Nanobody mutations at the C-terminal face of TusB

A phenylalanine, one residue from the end of the chain, marked the binding site on TusB, a sulfurtransferase complex subunit from Gammaproteobacteria. Beside it lay a largely nonpolar helix face and several polar loops. The binder was a 120-residue nanobody. All structures and outcomes here were computed, so each change in binding was predicted, not measured.

Target sequence: MTGRVHVLSKAPDHPRHQRCLTMLGPGDTLVLTATALKRLAHREPLDGVQAGRILALTEAPENLTLPPGCTAITHAAFVEQVLTAHQPVFW

Starting nanobody: QVQLVESGGGLVQPGGSLRLSCAASGFTFSDHPMSWVRQAPGEGFEWVSSITEDGTAYDGDSAKGRFTTSRDDAKNTLYLQMSNLQPEDTGVYYCATFLESEDQDSKFSWGQGTQVTVSS

Structure prediction before any mutation:
């Protein structure tokens, strides 16, 4: 029942990007950093991803096209997610 | 090599004030948001405040109205001005940032911390 927070900082063509996505479950939270977002925002590669929440780390969501199903969080909220996570995973 | 070094902690009486500093090196300080977090003895970490690259500060519940976060990009230094300190503010204070790497593990980095003790 306990979900984990996964922090993905690799671009879509990096092996860890796809590996991260395959490891997600419905109770997990996925946080996409700026590097993971840059090329991702031009595609819809998150279809079928099993995370319960998908968050984009950005201070300026209005300057970025977010993938469908992705909600922006600030750096402050990101720090809180990491601090309260049971076992955060950094990819 | 990334370094974050906190300083300025100490022993103060309730109602007192302290100014914490965090000296940063090994990365482009001005390009990164920075945060203050703290840990009381026997407790988990608590977010205190964050400040964006352009200097906009966001305060946690514990900091609102009492603490002011600022940065000096010319000196690569983050500051936390604390006033009206109470015993509940006792703990180790860390500055922190998230550093991305395409080649290596990205990481959430923080320093060794500076002790703040508020005691009657």

Residues were numbered sequentially along each chain, without an antibody numbering scheme. In the starting model, the nanobody's framework, CDR1 and CDR2 lay against the target helix spanning H75 to L83. CDR3 reached the phenylalanine, target F90, and the region around target S9, K10 and R16. Each trial mutated the working design, meaning the best nanobody so far, and was compared with it.

Trial 1. S35L in CDR1 and F98I in CDR3 were disfavored by the calculation. Binder S35 had hydrogen-bonded to target H75 and touched V79, while binder F98 had rested against target V7, T33, F78 and F90. The variant could not be placed reliably. Leucine cannot make the serine's hydrogen bond, and isoleucine branches close to the backbone, so either may have contributed.

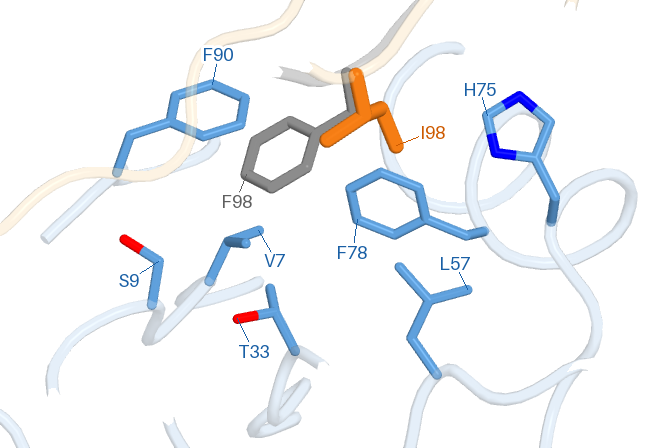
F98I overlaid on the earlier design's pose near target V7, T33, F78 and F90, with the old side chain gray, the new one orange and target residues blue. Here and below, any dashes link polar atoms that lie close in one sampled model; some don't hold up in repeat predictions, and the text doesn't count them.

Trial 2. With Y58E in CDR2 and F98L in CDR3, predicted binding was improved. Binder Y58 had only grazed target E59 and A76, whereas the glutamate settled against A76. Binder L98 kept the contacts with target F78 and F90 but gave up V7 and T33, suggesting that a smaller nonpolar side chain sufficed. Neither mutation could be credited alone, and both entered the working design.

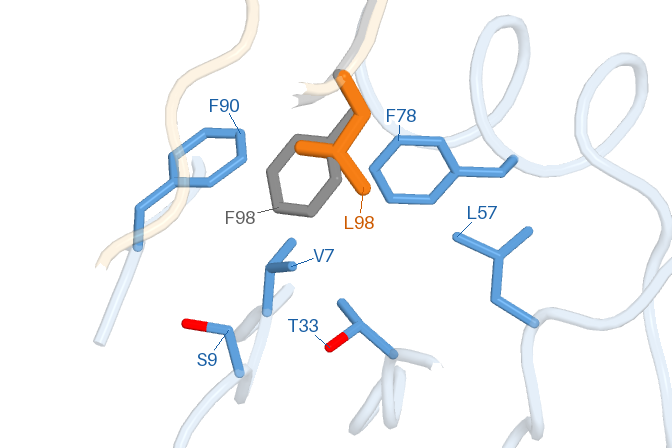
F98L with target V7, T33, F78 and F90.

Trial 3. S50R and E53I, both in CDR2, were expected to reduce affinity greatly. Binder S50 had sat against target A76, and binder E53 had made only marginal contact with target E59. No dependable pose emerged. A long, charged arginine may not have fitted where a serine met the helix.

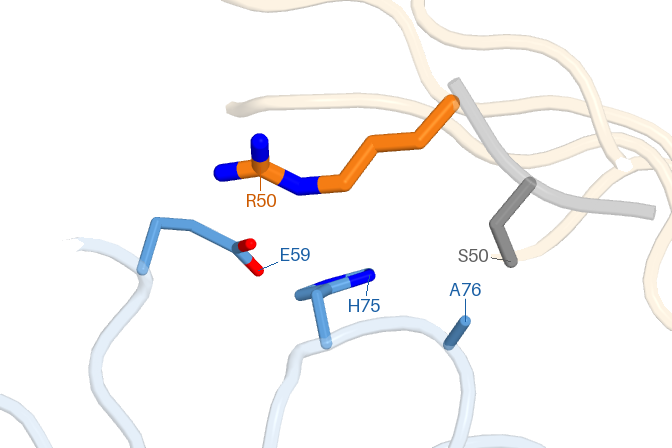
S50R with target E59, H75 and A76.

Trial 4. After P33W in CDR1 and L98I in CDR3, the modelled interface deteriorated sharply. The tryptophan kept the proline's contact with target H75, hydrogen-bonded to it and reached F78 and V79. Binder I98 still met target F78 and F90. However, binder S35 lost target V79, and binder S50 and E58 lost target A76. The large ring may have gained its contacts by pushing neighbors off the helix.

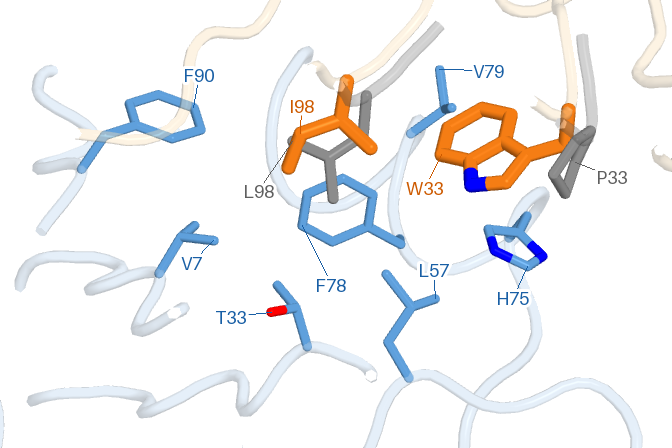
P33W and L98I with target H75, F78, V79 and F90.

Trial 5. S35R in CDR1 and D105N in CDR3 were strongly disfavored by the calculation. In the working design, binder S35 touched target V79 and binder D105 formed a salt bridge with target K10. The variant's position was uncertain. Arginine would bring bulk and charge to a nonpolar spot, while asparagine would remove the charge needed for the salt bridge.

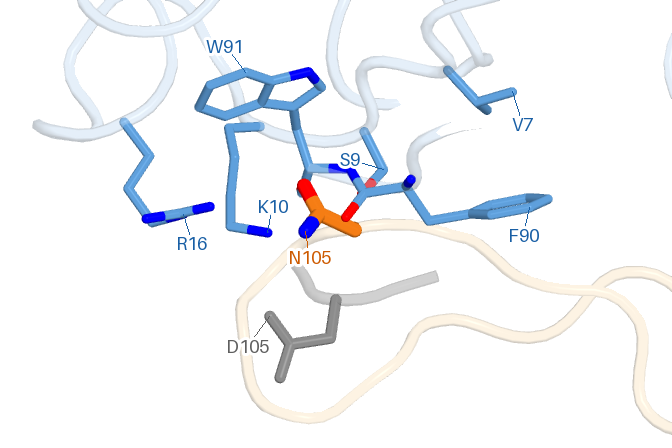
D105N overlaid on the earlier design's pose near target K10, R16, F90 and W91.

Trial 6. The CDR3 mutations L98Y and F108L reduced predicted binding. Binder Y98 added target V7, T33 and L57 to the leucine's contacts with F78 and F90. Binder F108 had lain against target V79 and F90, but L108 only brushed them and V82. Losing that ring's coverage may have outweighed the tyrosine's reach, or the tyrosine may itself have fitted poorly.

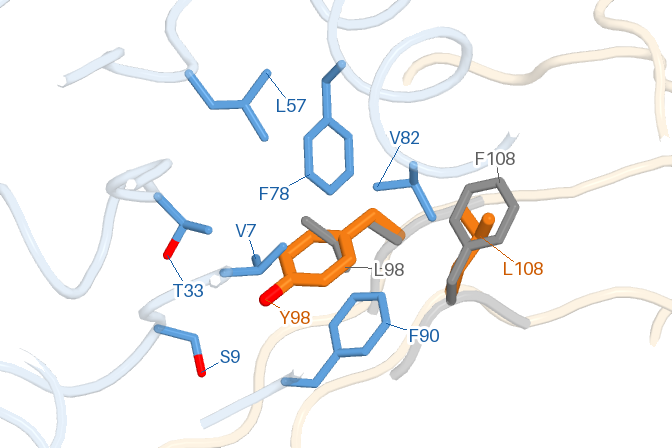
L98Y and F108L with target V7, T33, L57, F78, V82 and F90.

Trial 7. For S50P in CDR2 and F108N in CDR3, predicted binding fell steeply. No trustworthy complex was obtained to compare with the earlier contacts of binder S50 with target A76 and of binder F108 with target V79 and F90. Proline could have distorted the strand leading into CDR2, and asparagine is a small, polar substitute for a phenyl ring.

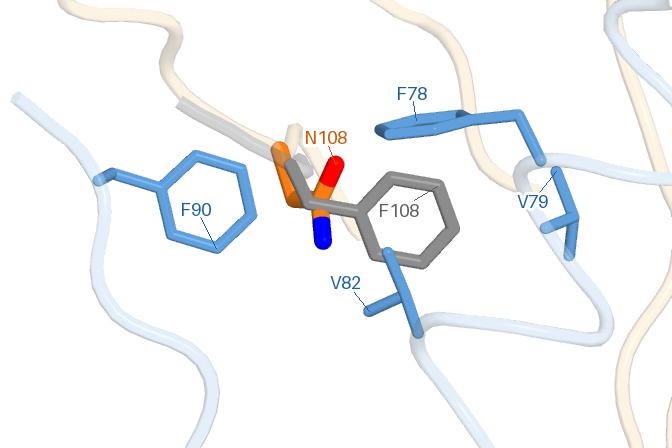
F108N overlaid on the earlier design's pose near target F78, V79, V82 and F90.

Trial 8. S35T in CDR1 together with L98T in CDR3 was expected to reduce affinity substantially. Binder S35 had touched target V79, and binder L98 had touched target F78 and F90, but the new pose was unresolved. Threonine at 98 offered those rings less nonpolar surface, and even one extra methyl group at 35 may have caused crowding.

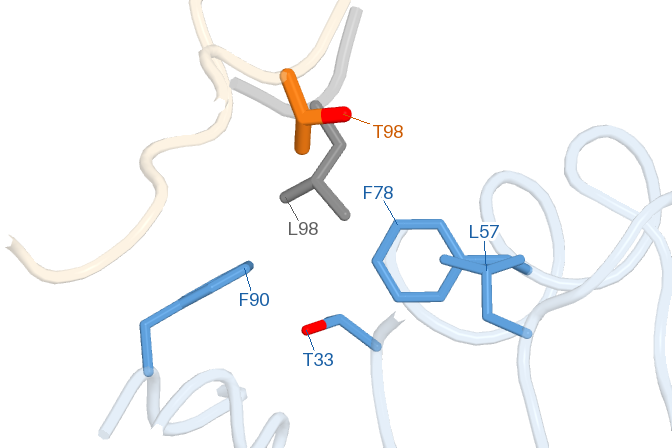
L98T overlaid on the earlier design's pose near target T33, L57, F78 and F90.

Trial 9. The modelled interface with P33L in CDR1 and F108Y in CDR3 deteriorated. Binder L33 added target E59 to the proline's contact with H75, and binder Y108 kept target F90 while trading V79 for F78. As in trial 4, binder S35, S50 and E58 lost their helix contacts, again hinting that a larger residue at 33 shifted the fit. Binder E58 also came close to the like charge of target E59.

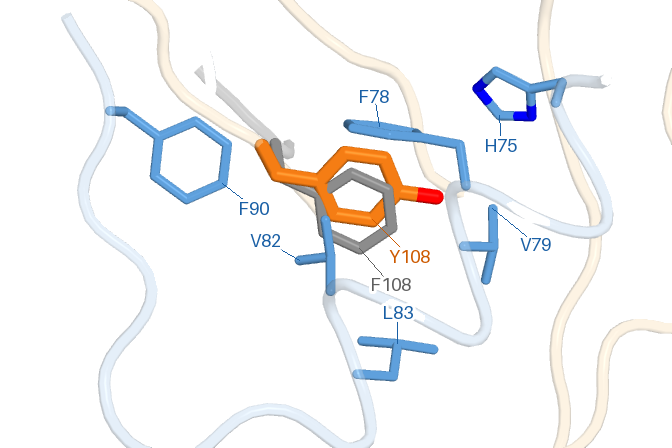
F108Y with target F78, V79, V82 and F90.

Trial 10. L98E and D103E, both in CDR3, sharply reduced predicted binding. The variant had no reliable placement. Binder D103 had scarcely reached target K10 and H14, whereas binder L98 had lain against target F78 and F90. Putting a carboxylate against those rings seemed the likelier problem, since burying an unpaired charge is costly.

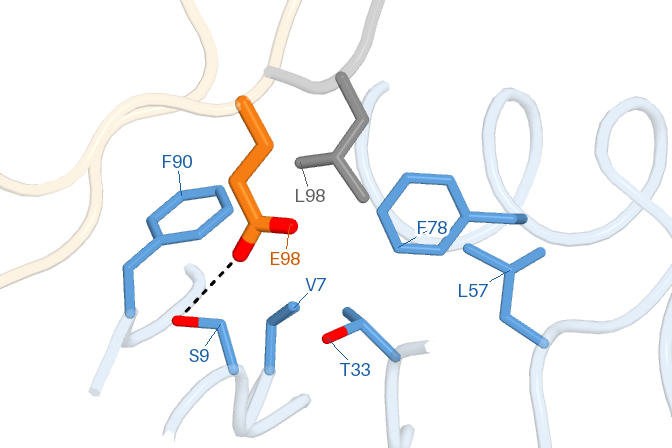
L98E with target V7, T33, F78 and F90.

Trial 11. The calculation disfavored Q104Y with F108W, both in CDR3. Binder Q104 had hydrogen-bonded to target S9, K10 and A11 and leaned on K10 and T35, but the tyrosine kept only the backbone bond to K10. Binder W108 added target F78 to V79 and F90. Nearby, binder E102 gained contact with target T35 and binder S106 with target F90, while binder E100 lost its hydrogen bond to target T35. The lost polar bonds may have outweighed the added packing.

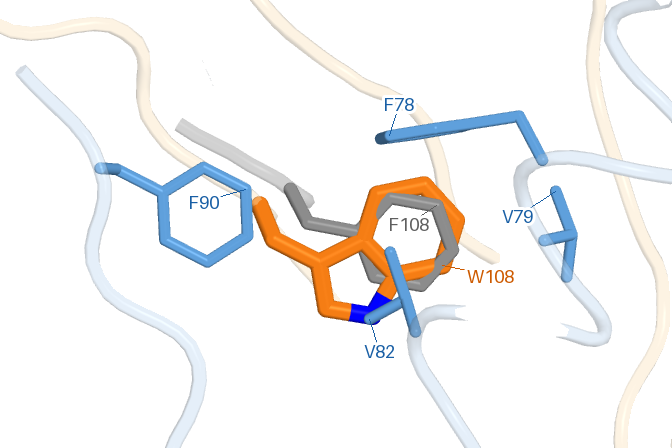
F108W with target F78, V79, V82 and F90.

Trial 12. D105P and S106P in CDR3 were expected to enhance affinity. Binder D105 gave up its salt bridge with target K10, and binder S106 its hydrogen bonds to target S9. In their place, P105 lay against target R16, F90 and W91, and P106 against target S9, F90 and W91. Proline rings pack well on aromatic side chains and may also have stiffened the loop. The pair joined the working design.

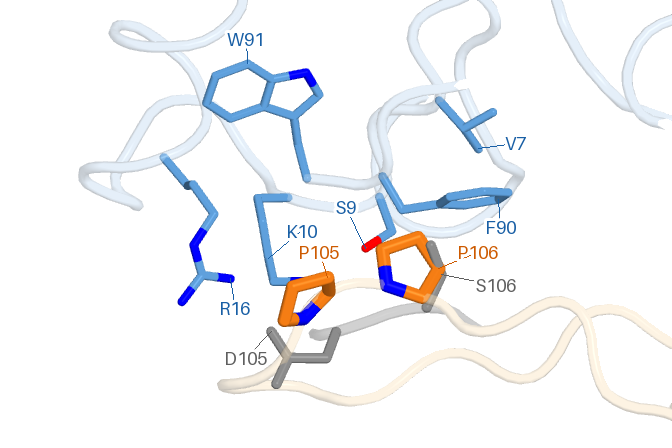
D105P and S106P with target S9, K10, R16, F90 and W91.

Trial 13. E53T in CDR2 and E100D in CDR3 left predicted binding essentially unchanged. Binder T53 turned a marginal contact with target E59 into packing and hydrogen bonds, and binder P33 also reached E59. Binder D100 kept the glutamate's bonds to target T33 and T35 and added bonds to the backbone of A34 and T35, but lost S9. Binder S101 moved its backbone bond from target K10 to S9, and binder E102 touched target T35. Gains and losses may have cancelled, and neither mutation was kept.

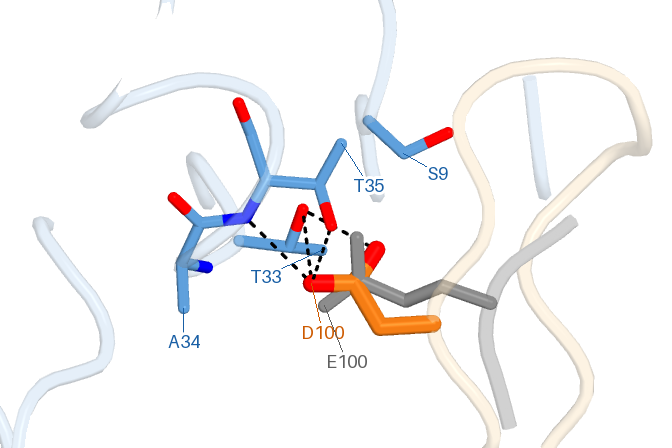
E100D with target S9, T33, A34 and T35.

Trial 14. With Q104D and P106T in CDR3, predicted binding was reduced. Binder position 104 retained its backbone bond to target K10. Binder T106 hydrogen-bonded to target S9 and the W91 backbone and still touched F90, but lost the proline's packing against W91. Binder P105 lost target F90, although binder L98 gained it and binder E102 bonded to target H14. The new hydrogen bonds apparently did not make up for the fit of the paired prolines.

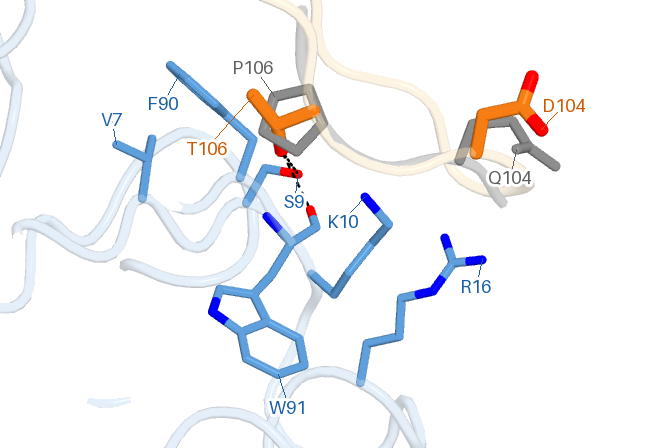
Q104D and P106T with target S9, K10, F90 and W91.

Trial 15. M34H in CDR1 and E102Q in CDR3 were heavily disfavored by the calculation. Binder position 34 stayed at the fringe of target H75, and binder Q102 gained a backbone bond to target H14, which the glutamate had only skimmed. These contacts did not explain the result. Position 34 usually points into a nanobody's core, so histidine may have disturbed the fold.

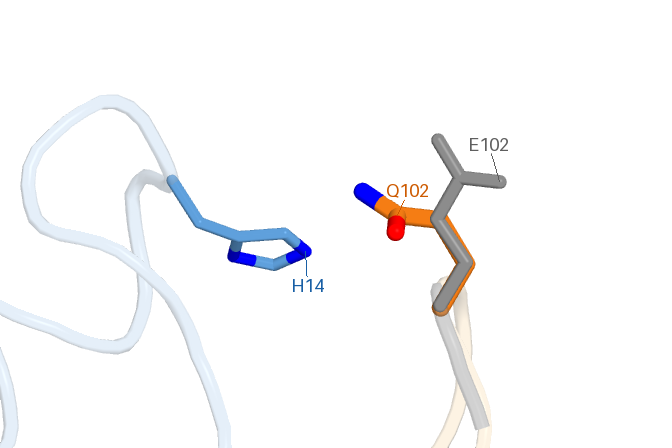
E102Q with target H14.

Trial 16. Following S50N in CDR2 and S101D in CDR3, the modelled interface deteriorated markedly. Binder N50 met target H75 instead of A76, and binder E58 lost A76 too. Binder D101 kept the serine's backbone bond to target K10. Together with trials 3 and 7, this suggested that position 50 suited little besides serine.

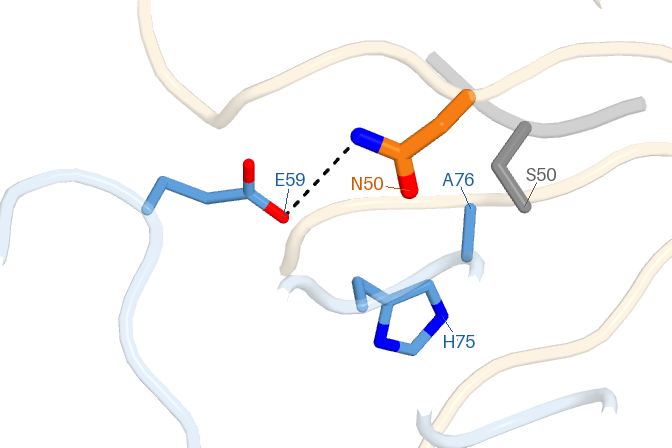
S50N with target E59, H75 and A76.

Trial 17. T97I and P105N in CDR3 were expected to reduce affinity considerably. Neither residue at binder position 97 made steady contact with the target, so any effect there was probably indirect. Binder N105 exchanged the proline's packing against target R16, F90 and W91 for a hydrogen bond to R16, plausibly a poor trade beside two aromatic rings.

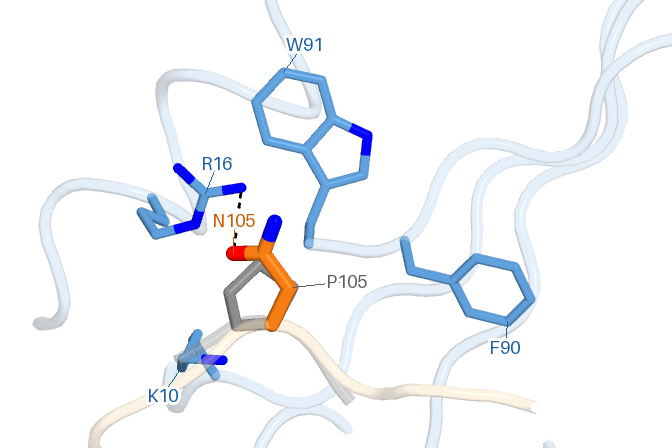
P105N with target K10, R16, F90 and W91.

Trial 18. S35N in CDR1 and L98Y in CDR3 brought a large reduction in predicted binding. Binder N35 kept the serine's hydrogen bond to target H75 and its contact with V79. Binder Y98 extended beyond target F78 to V7 and F90 and hydrogen-bonded to target T33. Only the contact between binder T52 and target E59 was lost, which hardly explained so large a drop. Crowding by the two larger side chains was one possibility.

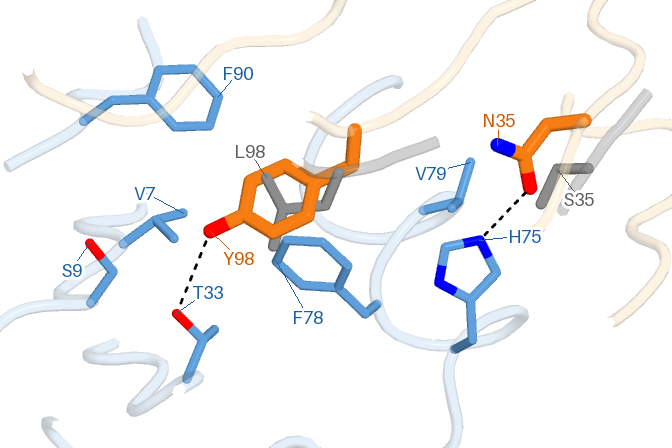
S35N and L98Y with target V7, T33, H75, F78, V79 and F90.

Trial 19. E53T in CDR2 and Q104E in CDR3 were favored by the calculation. Binder T53 again packed against target E59 and hydrogen-bonded to it through both backbone and side chain, replacing a like charge with a hydrogen-bond donor. Binder P33 also reached target E59, and the backbone of binder E102 bonded to target H14. Binder E104 kept the backbone bond to target K10; its charge may have suited nearby K10 and R16, though no salt bridge appeared. E53T had brought no net gain when paired with E100D, so the credit could not be divided. Both mutations were kept.

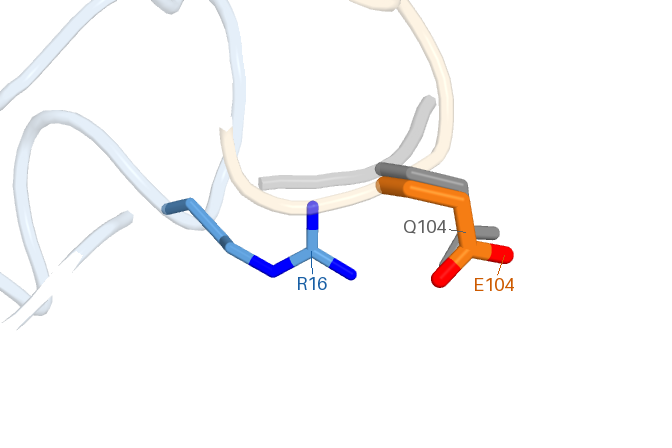
Q104E with target R16.

The nanobody from trial 19 was the best overall, carrying E53T, Y58E, F98L, Q104E, D105P and S106P. Its interface was modelled with confidence, and its predicted binding was greatly improved over the start.

Final nanobody: QVQLVESGGGLVQPGGSLRLSCAASGFTFSDHPMSWVRQAPGEGFEWVSSITTDGTAEDGDSAKGRFTTSRDDAKNTLYLQMSNLQPEDTGVYYCATLLESEDEPPKFSWGQGTQVTVSS

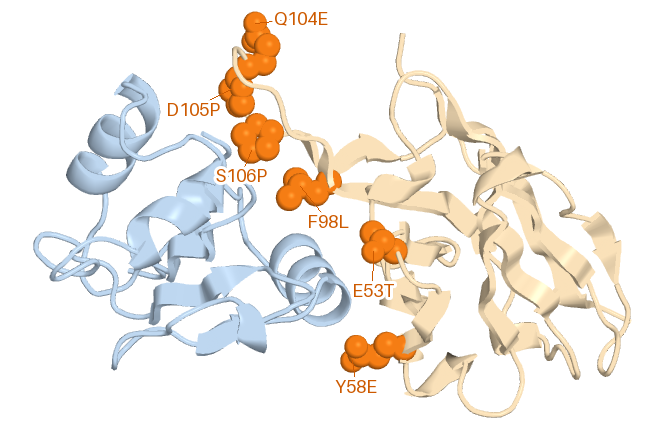
The final complex, with the target pale blue, the binder pale orange and side chains that differ from the start as orange spheres.

The predictions favored nonpolar coverage of the target's aromatic patch. Binder L98 met target F78 and F90, binder F108 met target V79, V82 and F90, and prolines at binder 105 and 106 covered target F90 and W91. Along the helix, binder W47 lay across target A76, V79 and E80, while binder V37, F45 and W110 met target L83; these framework residues were never varied. Small side chains were preferred opposite target H75 and A76, namely binder P33, S35 and S50, with E58 alongside. At the polar edges, the favored design offered binder T53 as a hydrogen-bond donor to target E59, and the backbone of binder residues 101 to 104 to target K10, H14 and R16.

The calculation argued against enlarging binder positions 33, 35 or 50, placing polar or β-branched residues at 98, replacing M34 or F108, or exchanging either CDR3 proline for a polar residue. Because mutations always came in pairs, these preferences remained inferences. Extra contacts from larger rings did not bring better predicted binding, and this target appeared to favor a close fit that left neighboring contacts intact.